How can a binder grip a surface on which acidic and hydrophobic side chains lie close together? Covering a nonpolar patch releases water favorably, but covering a carboxylate is costly unless a hydrogen bond or opposite charge replaces the water lost. This site on a PqqD family protein from Oscillospiraceae poses both problems, and our binder is a 121-residue nanobody. Every structure and binding outcome here is a computed prediction, not a measurement.

The target sequence, possibly a single domain of the protein: MKIKDGFLVKKIVDDYLVVPTGDNIVDFAVAVSLNESGAFLWEQLKSDRTKEDLVRALMAEYEAVDNATAEKDVVEFISLLKSHGFLSE

The starting nanobody: QVQLQESGGGLVQAGGSLRLSCTYSGQTYSIQAMGWFRQAPGKERETVATIRWNSGRTQYADAVKGRFTISRDNAKDTVYLEMNSLKPEDTAVYYCASETGFINGGPYKNWGQGTQVTVSS

Computed backbone of the complex, before any changes:
């Protein structure tokens, strides 16, 4: 799974704004913002990643997170990206 | 999973002061904000004050501006609500809650059990 082309992420104070570009400007009427850990996972998804790759990345970046918690949070994030139409697949 | 425990409620006379504490534990990487909420008998729960996790920016309900202060002490894993110039209308159960997830503006999902604040005239 991978983020679609045509989105930029801009840091504005303590938020990370997903900005549509090109053809996506017409399709995305509402800006979406991520927190710092959401922006971290977004960056991983600029390349093709599995769920397991994202879980591993999250656990490596944030100490003391267990695998069950990381998996649940990654699944929720993937679901949100799908619902907003950000994933290419 | 973030666990939240409120303390510091009690009975206080109008014009008095009280400090509520919310101790948090567990994994915090997904916390976006924490806040204090209150519910008086027969009324809907309302936002009192919030604090953004990374920036420390605060927001207050109009009814408490200038009287209440939300703050965070990372060394004690605690968020405080300093309540000054208390009024009888501040009487409520006060809840601590956290907004968690990766997209900002999500719902507050983790709640404490509440602490009673009673302000007598």
């Amino acid at each position: 799974m991978k983020i679609k082309d045509g989105f930029l992420v801009k840091k504005i104070v303590d938020d990370y704004l997903v900005v549509p570009t090109g053809d996506n400007i017409v399709d995305f009427a509402v800006a979406v913002s991520l927190n710092e850990s959401g922006a971290f996972l977004w960056e991983q998804l600029k390349s093709d990643r599995t769920k397991e790759d994202l879980v591993r990345a999250l656990m490596a970046e944030y100490e003391a997170v267990d695998n069950a918690t990381a998996e649940k949070d990654v699944v929720e994030f993937i679901s949100l990206l799908k619902s907003h139409g950000f994933l290419s697949e | 999973q973030v666990q939240l425990q409120e303390s510091g409620g009690g009975l206080v006379q109008a014009g008095g002061s009280l400090r509520l504490s919310c101790t948090y534990s567990g994994q915090t990487y997904s916390i976006q904000a924490m806040g204090w909420f209150r519910q008086a008998p027969g009324k809907e729960r309302e936002t009192v004050a919030t604090i953004r996790w990374n920036s420390g920016r605060t927001q207050y309900a109009d009814a408490v501006k200038g009287r209440f202060t939300i703050s965070r002490d990372n060394a004690k894993d605690t968020v405080y609500l300093e309540m000054n110039s208390l009024k009888p209308e501040d009487t409520a159960v006060y809840y601590c809650a956290s907004e968690t997830g990766f997209i900002n503006g999500g719902p507050y999902k983790n709640w404490g059990q509440g602490t009673q604040v009673t302000v007598s005239s």

Numbering runs sequentially along each chain, without an antibody scheme. Initially, the binder's CDR1 loop meets target helices around Asp73, CDR2 reaches the target's Asp14 loop, and CDR3 lies along the strand containing target Ser33. Each candidate edits the best design so far and is compared with it.

Should p.Tyr29Thr be adopted, the target is predicted to be held more weakly. In CDR1, Tyr29 rests against target Leu58, Tyr62 and Val65 and hydrogen-bonds to Asp73, while its backbone bonds to Ser37. The candidate has no reliable docked structure, though short, branched threonine seems unlikely to span the same surface.

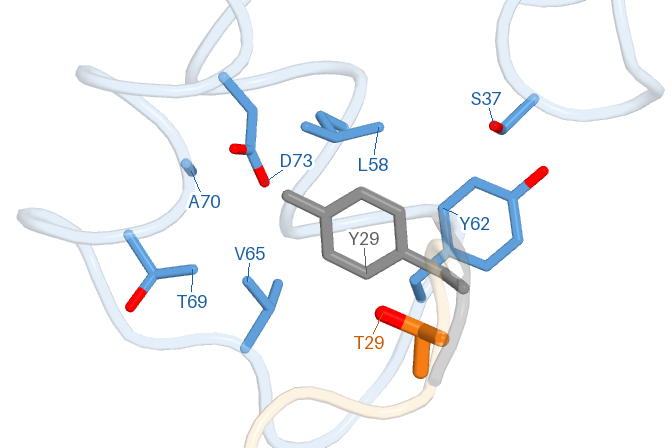
The p.Tyr29Thr variant is overlaid on the earlier pose near Leu58, Tyr62 and Asp73, with the old side chain gray, the new one orange and target residues blue. Throughout, dashed lines are the polar contacts of just the one model drawn; the discussion ignores those that don't recur across predictions.

In the presence of p.Tyr29Phe + p.Phe102Tyr, predicted binding appears diminished. One ring loses a hydroxyl and the other gains one. Phe102, in CDR3, ordinarily nestles among target Ser37, Gly38, Leu41, Asp73 and Phe77, where extra polarity could be awkward. The pose is uncertain, and neither edit can be blamed separately.

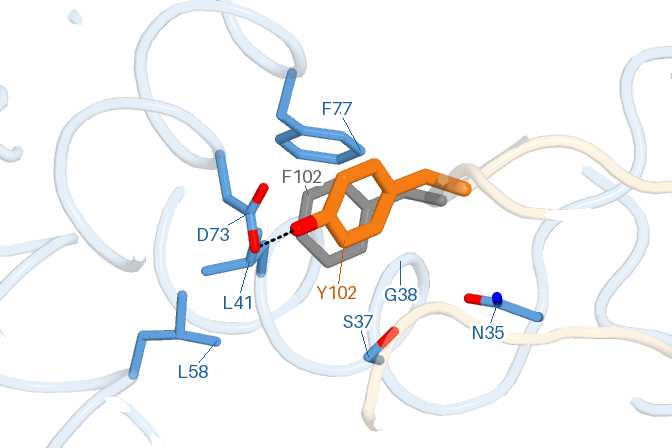
The p.Phe102Tyr edit is shown with target Gly38, Leu41, Asp73 and Phe77.

Incorporating p.Ser30His + p.Arg57Met is expected to leave affinity about the same. Ser30 in CDR1 only grazes target Asn35 and Ser37, and Arg57 in CDR2 only grazes Val13 and Asp14. His30 adds a backbone hydrogen bond to Asn35, while Met57 finds no lasting partner. We keep the starting design.

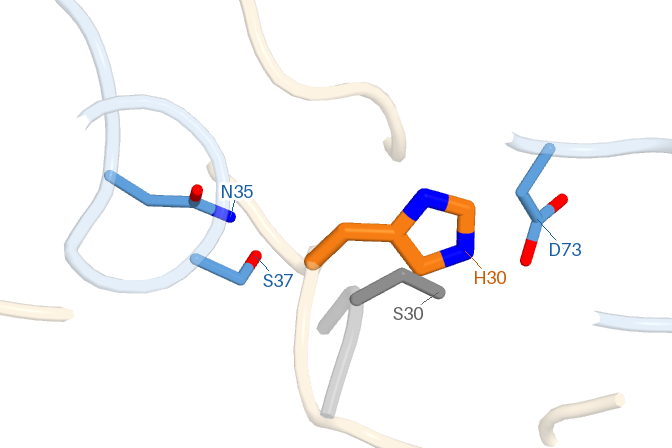
The p.Ser30His edit is shown with target Asn35, Ser37 and Asp73.

What p.Gln27Tyr + p.Ile103Val does, in the model, is leave binding roughly as it was. In CDR1, Tyr27 retains glutamine's bond to the target's Ala64 backbone and spreads over Ala64, Val65, Asp66 and Thr69. In CDR3, the smaller Val103 still touches target Val32 and Leu80 but loses Leu34, and binder Ser55 stops leaning on Asp14. Gains and losses may cancel, and neither edit is retained.

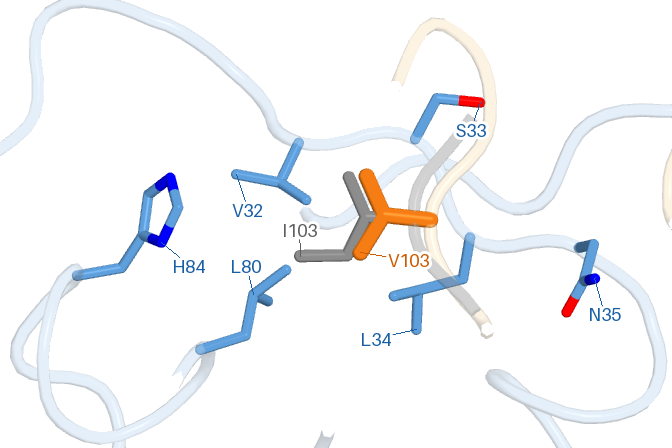
The p.Ile103Val edit is shown with target Val32, Leu34 and Leu80.

The prediction is that p.Ser30Lys strengthens binding. Where serine hardly reached the target, lysine lies against Asp73 and forms salt bridges with both Asp73 and Glu76. A long, positively charged side chain plausibly suits these neighboring helix carboxylates, although binder Gln27 gives up its contact with Val65. This candidate becomes the best design so far.

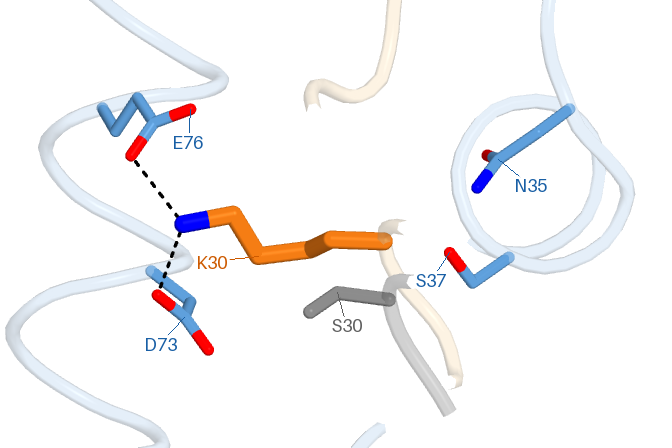
The p.Ser30Lys edit is shown with target Asp73 and Glu76.

Should p.Tyr29Phe be adopted alone, we expect the target to be held more weakly. Only the hydroxyl is removed, yet the model no longer settles on a pose. We can infer that, with a ring lodged beside target Leu58, Tyr62 and Val65, the hydrogen bond to Asp73 matters: phenylalanine could shield that carboxylate from water without compensating it.

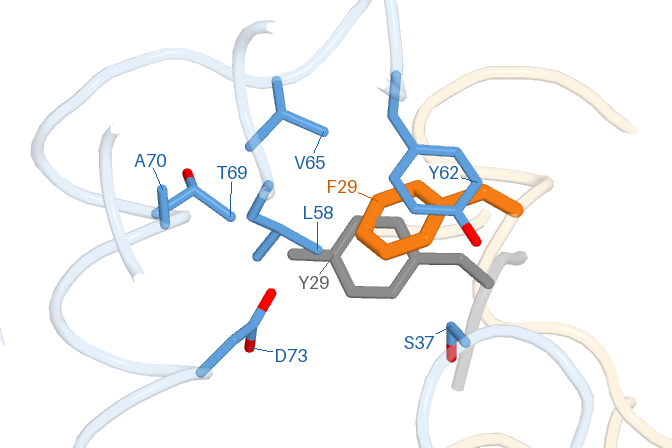
The p.Tyr29Phe edit is shown with target Leu58, Tyr62, Val65 and Asp73.

With p.Tyr29Phe + p.Ile103Leu present, modelled binding appears diminished. Leucine shifts the branch point of the side chain facing target Val32 and Leu80, but no dependable structure shows how it fits. Since Phe29 is unfavorable by itself, we learn little about Leu103.

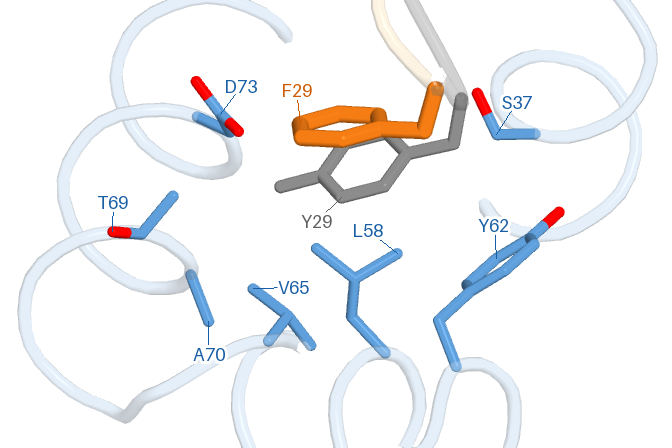
The p.Tyr29Phe edit is overlaid on the earlier pose among target Leu58, Tyr62, Val65 and Asp73.

Incorporating p.Tyr29Ser is predicted to make little difference to affinity. The binder shifts: tyrosine's contacts disappear, and Ser29 bonds to the backbone of target Glu63. Binder Gln27 gains hydrogen bonds to Asp66, while Lys30 picks up Leu58 but loses its packing against Asp73 and its bridge to Glu76. A different arrangement apparently compensates for the missing ring. With no net gain, Tyr29 stays.

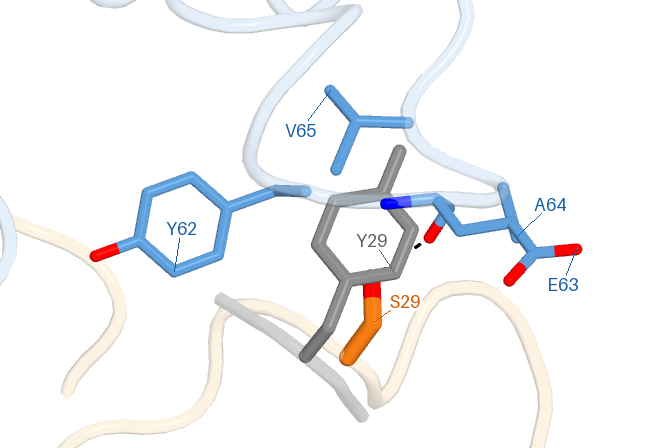
The p.Tyr29Ser edit is shown near target Tyr62, Glu63, Ala64 and Val65, with the old binder overlaid on the new pose.

What p.Tyr29Ser + p.Ile31Glu does, according to the prediction, is reduce binding. Ile31 in CDR1 only brushes target Asn35, and the candidate cannot be placed with confidence. Because Ser29 alone is tolerated, glutamate seems to be the liability in this pairing, perhaps by bringing negative charge toward an acidic surface.

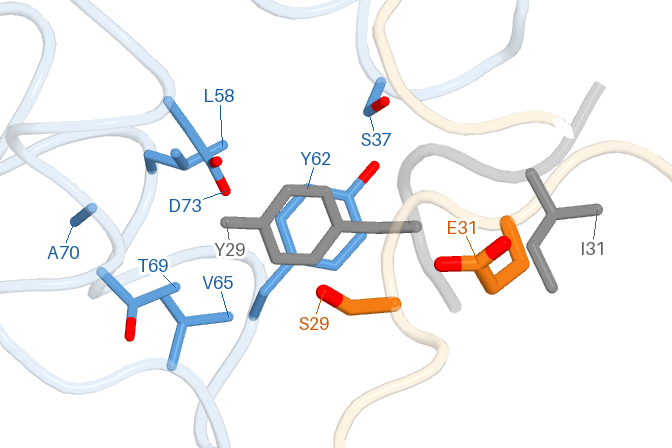
The p.Tyr29Ser + p.Ile31Glu candidate is shown near target Ser37, Leu58, Tyr62 and Asp73.

Our expectation is that p.Gln27Asn + p.Asn54Pro strengthens binding greatly. Asn27 keeps the contact that glutamine now makes with target Thr69 and adds a hydrogen bond to Asp73. In CDR2, Asn54 touched Asp14 and Glu36; Pro54 keeps Asp14, and binder Arg57 settles against Val13. The shorter amide may be better placed, and proline may stiffen its loop, but we cannot divide the credit. Both edits join Lys30 in the best design so far.

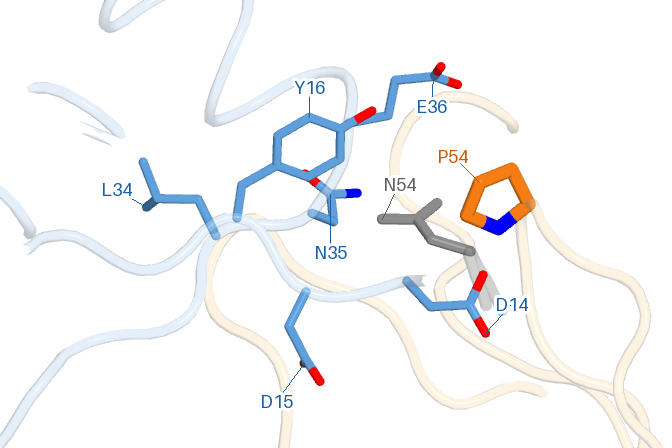
The p.Asn54Pro edit is shown with target Asp14, Asp15 and Glu36.

Should p.Tyr29Met + p.Asn104Pro be adopted, the modelled hold on the target becomes far weaker. Met29 preserves much of tyrosine's packing but none of its hydrogen bonds. In CDR3, Asn104 bonded to target Asp15, Ser33 and the Leu34 backbone, including a backbone-to-backbone link with Ser33. Proline, which has neither a backbone NH nor a polar side chain, merely touches those residues. Either loss of polar pairing could contribute.

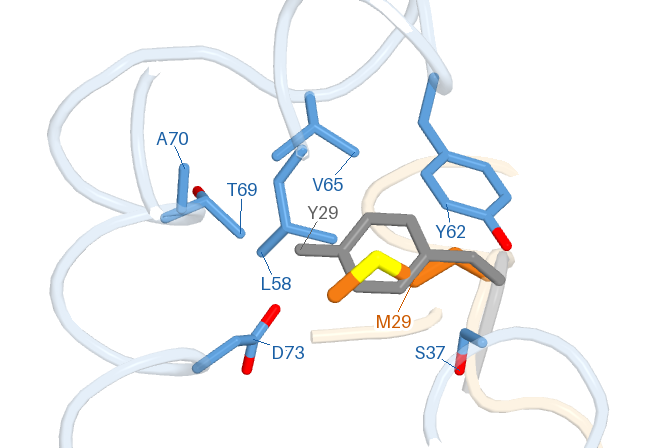
The p.Tyr29Met edit is shown with target Leu58, Tyr62, Val65 and Asp73.

In the presence of p.Tyr29Lys + p.Phe102Tyr, computed binding appears greatly diminished, and no trustworthy pose emerges. Lysine might complement target Asp73, but it would also bring charge toward Leu58 and Val65. Tyr102 again adds a hydroxyl where phenylalanine meets Leu41 and Phe77. Their effects cannot be separated.

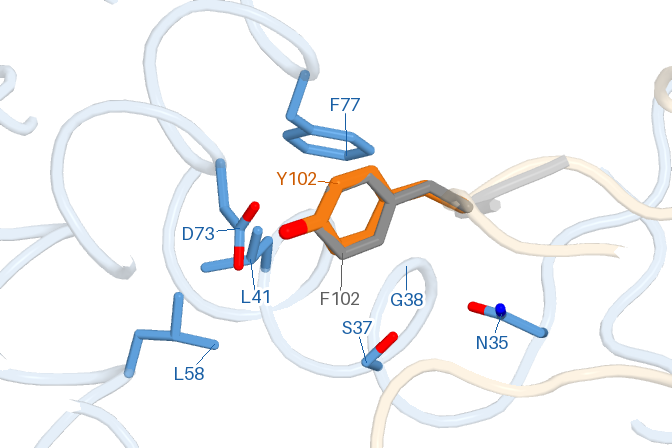
The p.Phe102Tyr edit is shown with target Ser37, Leu41, Leu58 and Phe77.

Incorporating p.Gly101Gln is expected to reduce affinity. This CDR3 position keeps its backbone bond to target Asn35, and the added side chain finds no partner. Elsewhere, binder Tyr29 loses its bond to Asn35 and Phe102 loses Leu80, while Lys30 and Gln32 gain contacts with Asn35 and Arg52 bridges to Asp15. These mixed changes do not clearly explain the result; glycine's backbone freedom may help seat the loop.

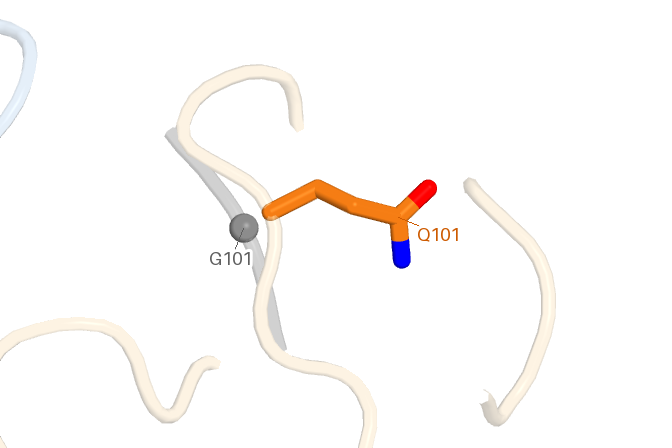
The p.Gly101Gln edit is shown, with no target residue near enough to draw.

What p.Pro54Glu does, in the model, is reduce binding sharply. Proline rested against target Asp14, whereas glutamate presses a negative charge close to Glu36. The binder also loses the contacts of Arg57 with Val13 and Asn104 with Asn35. Repulsion is a likely cause, possibly compounded by a looser loop.

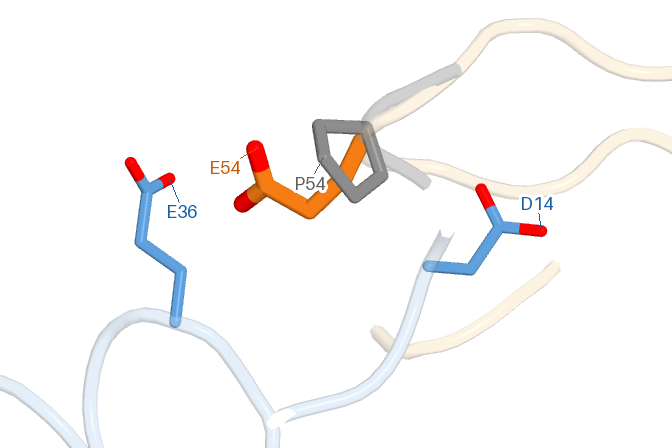
The p.Pro54Glu edit is shown with target Asp14 and Glu36.

The prediction is that p.Phe102Gln weakens binding severely. Phenylalanine fills the space bounded by target Ser37, Gly38, Leu41, Asp73, Phe77 and Leu80. Glutamine yields no convincing complex, presumably because a flexible polar amide is a poor substitute for a broad nonpolar ring.

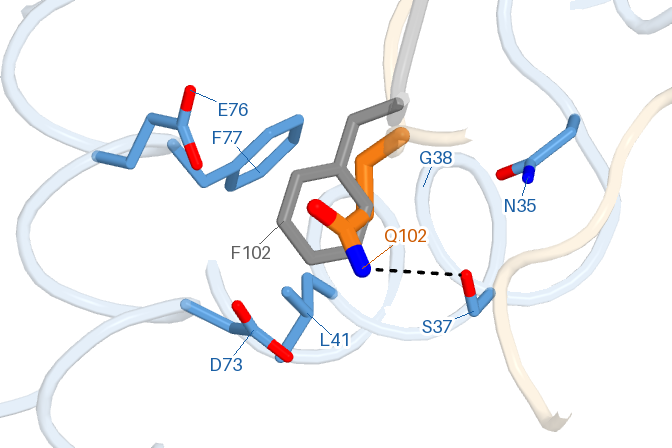
The p.Phe102Gln edit is shown with target Gly38, Leu41, Asp73 and Phe77.

Should p.Ser55Tyr be adopted, the target is expected to be held much more weakly. In CDR2, Ser55 hydrogen-bonds to target Asp14 through both backbone and side chain. Tyrosine also has a hydroxyl, but carries it much farther out, so it probably cannot reproduce this close fit. The candidate's pose remains unresolved.

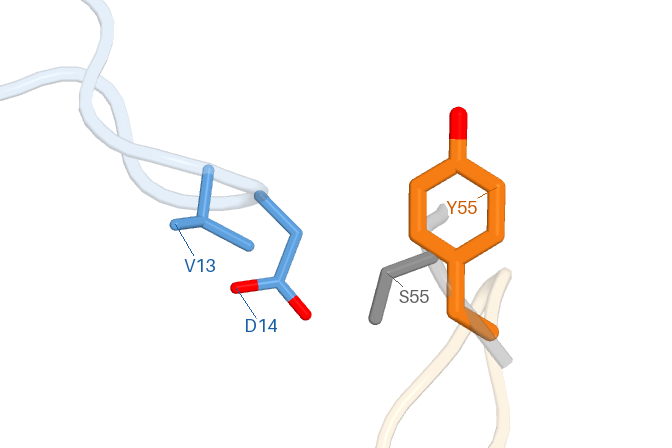
The p.Ser55Tyr edit is shown with target Val13 and Asp14.

In the presence of p.Glu99Arg, predicted binding appears enhanced. Neither residue at this CDR3 position makes a persistent target contact, so direct contacts do not explain the gain. Elsewhere, binder Arg52 forms a salt bridge with Asp15, and Pro54 reaches Glu36. Reversing the charge may improve attraction to the acidic site or adjust the loops. Arg99 is carried forward.

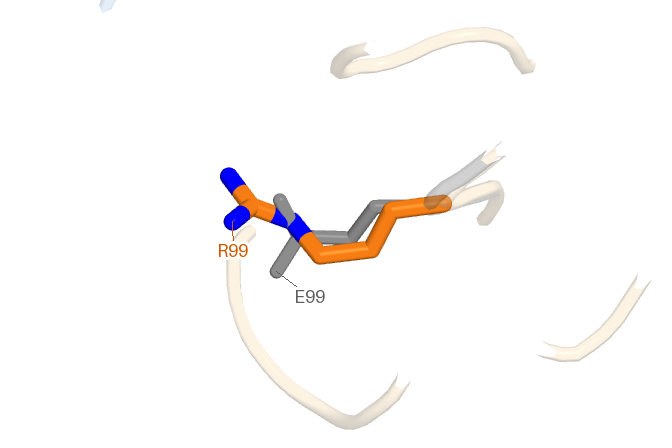
The p.Glu99Arg edit is shown, with no target residue close enough to appear.

Incorporating p.Phe102Val is predicted to reduce affinity greatly. Valine keeps the backbone bond to target Asn35, but of the ring's packing partners only Gly38 and Phe77 remain. Binder Ile103 gains Leu34, yet Asn27 loses its bond to Asp73, Lys30 its bridge to Glu76, and Pro54 its contact with Glu36. Being hydrophobic is apparently insufficient here without the size to fill the pocket.

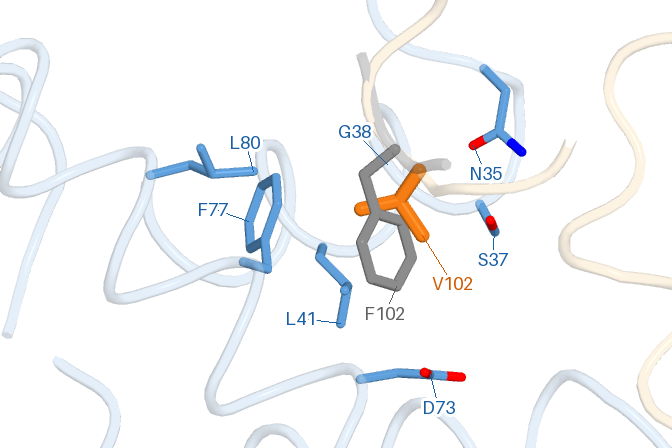
The p.Phe102Val edit is shown with target Asn35, Gly38, Leu41, Phe77 and Leu80.

The best design overall carries p.Gln27Asn + p.Ser30Lys + p.Asn54Pro + p.Glu99Arg. It has a confidently modelled interface and is predicted to bind far better than the starting nanobody.

Its sequence is: QVQLQESGGGLVQAGGSLRLSCTYSGNTYKIQAMGWFRQAPGKERETVATIRWPSGRTQYADAVKGRFTISRDNAKDTVYLEMNSLKPEDTAVYYCASRTGFINGGPYKNWGQGTQVTVSS

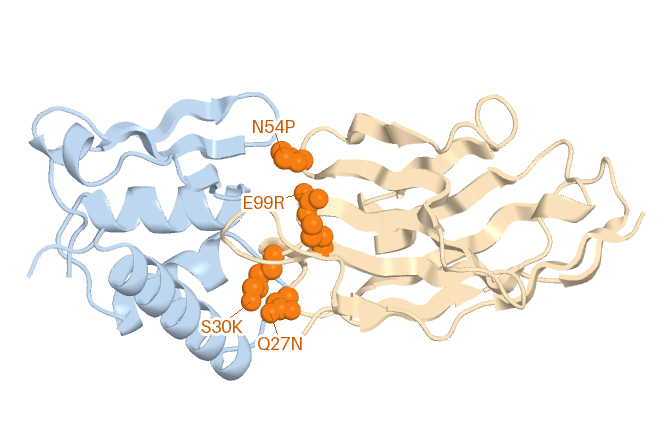
The whole final complex is shown with the target pale blue, the binder pale orange and the side chains that differ from the start as orange spheres.

What, then, does this target want? The predictions favor two aromatic anchors on the binder: Phe102 filling the pocket beside target Leu41 and Phe77, and Tyr29 combining nonpolar packing with a hydrogen bond to Asp73. Around them, they favor partners for the target's acids: Lys30 for Asp73 and Glu76, Arg52 for Asp15, and a small Ser55 for Asp14. Asn27 and Pro54 are favored as a pair, and Arg99 helps without direct contact. In CDR3, the preferred design keeps flexible Gly101, hydrophobic Ile103 against target Val32 and Leu80, and Asn104 hydrogen-bonded to the target's strand.

The predictions disfavor a smaller or polar residue at binder position 102, bulk at 55 or 101, and negative charge at 54 and probably 31. They also disfavor replacing Tyr29, for which only serine breaks even, and then in a shifted pose.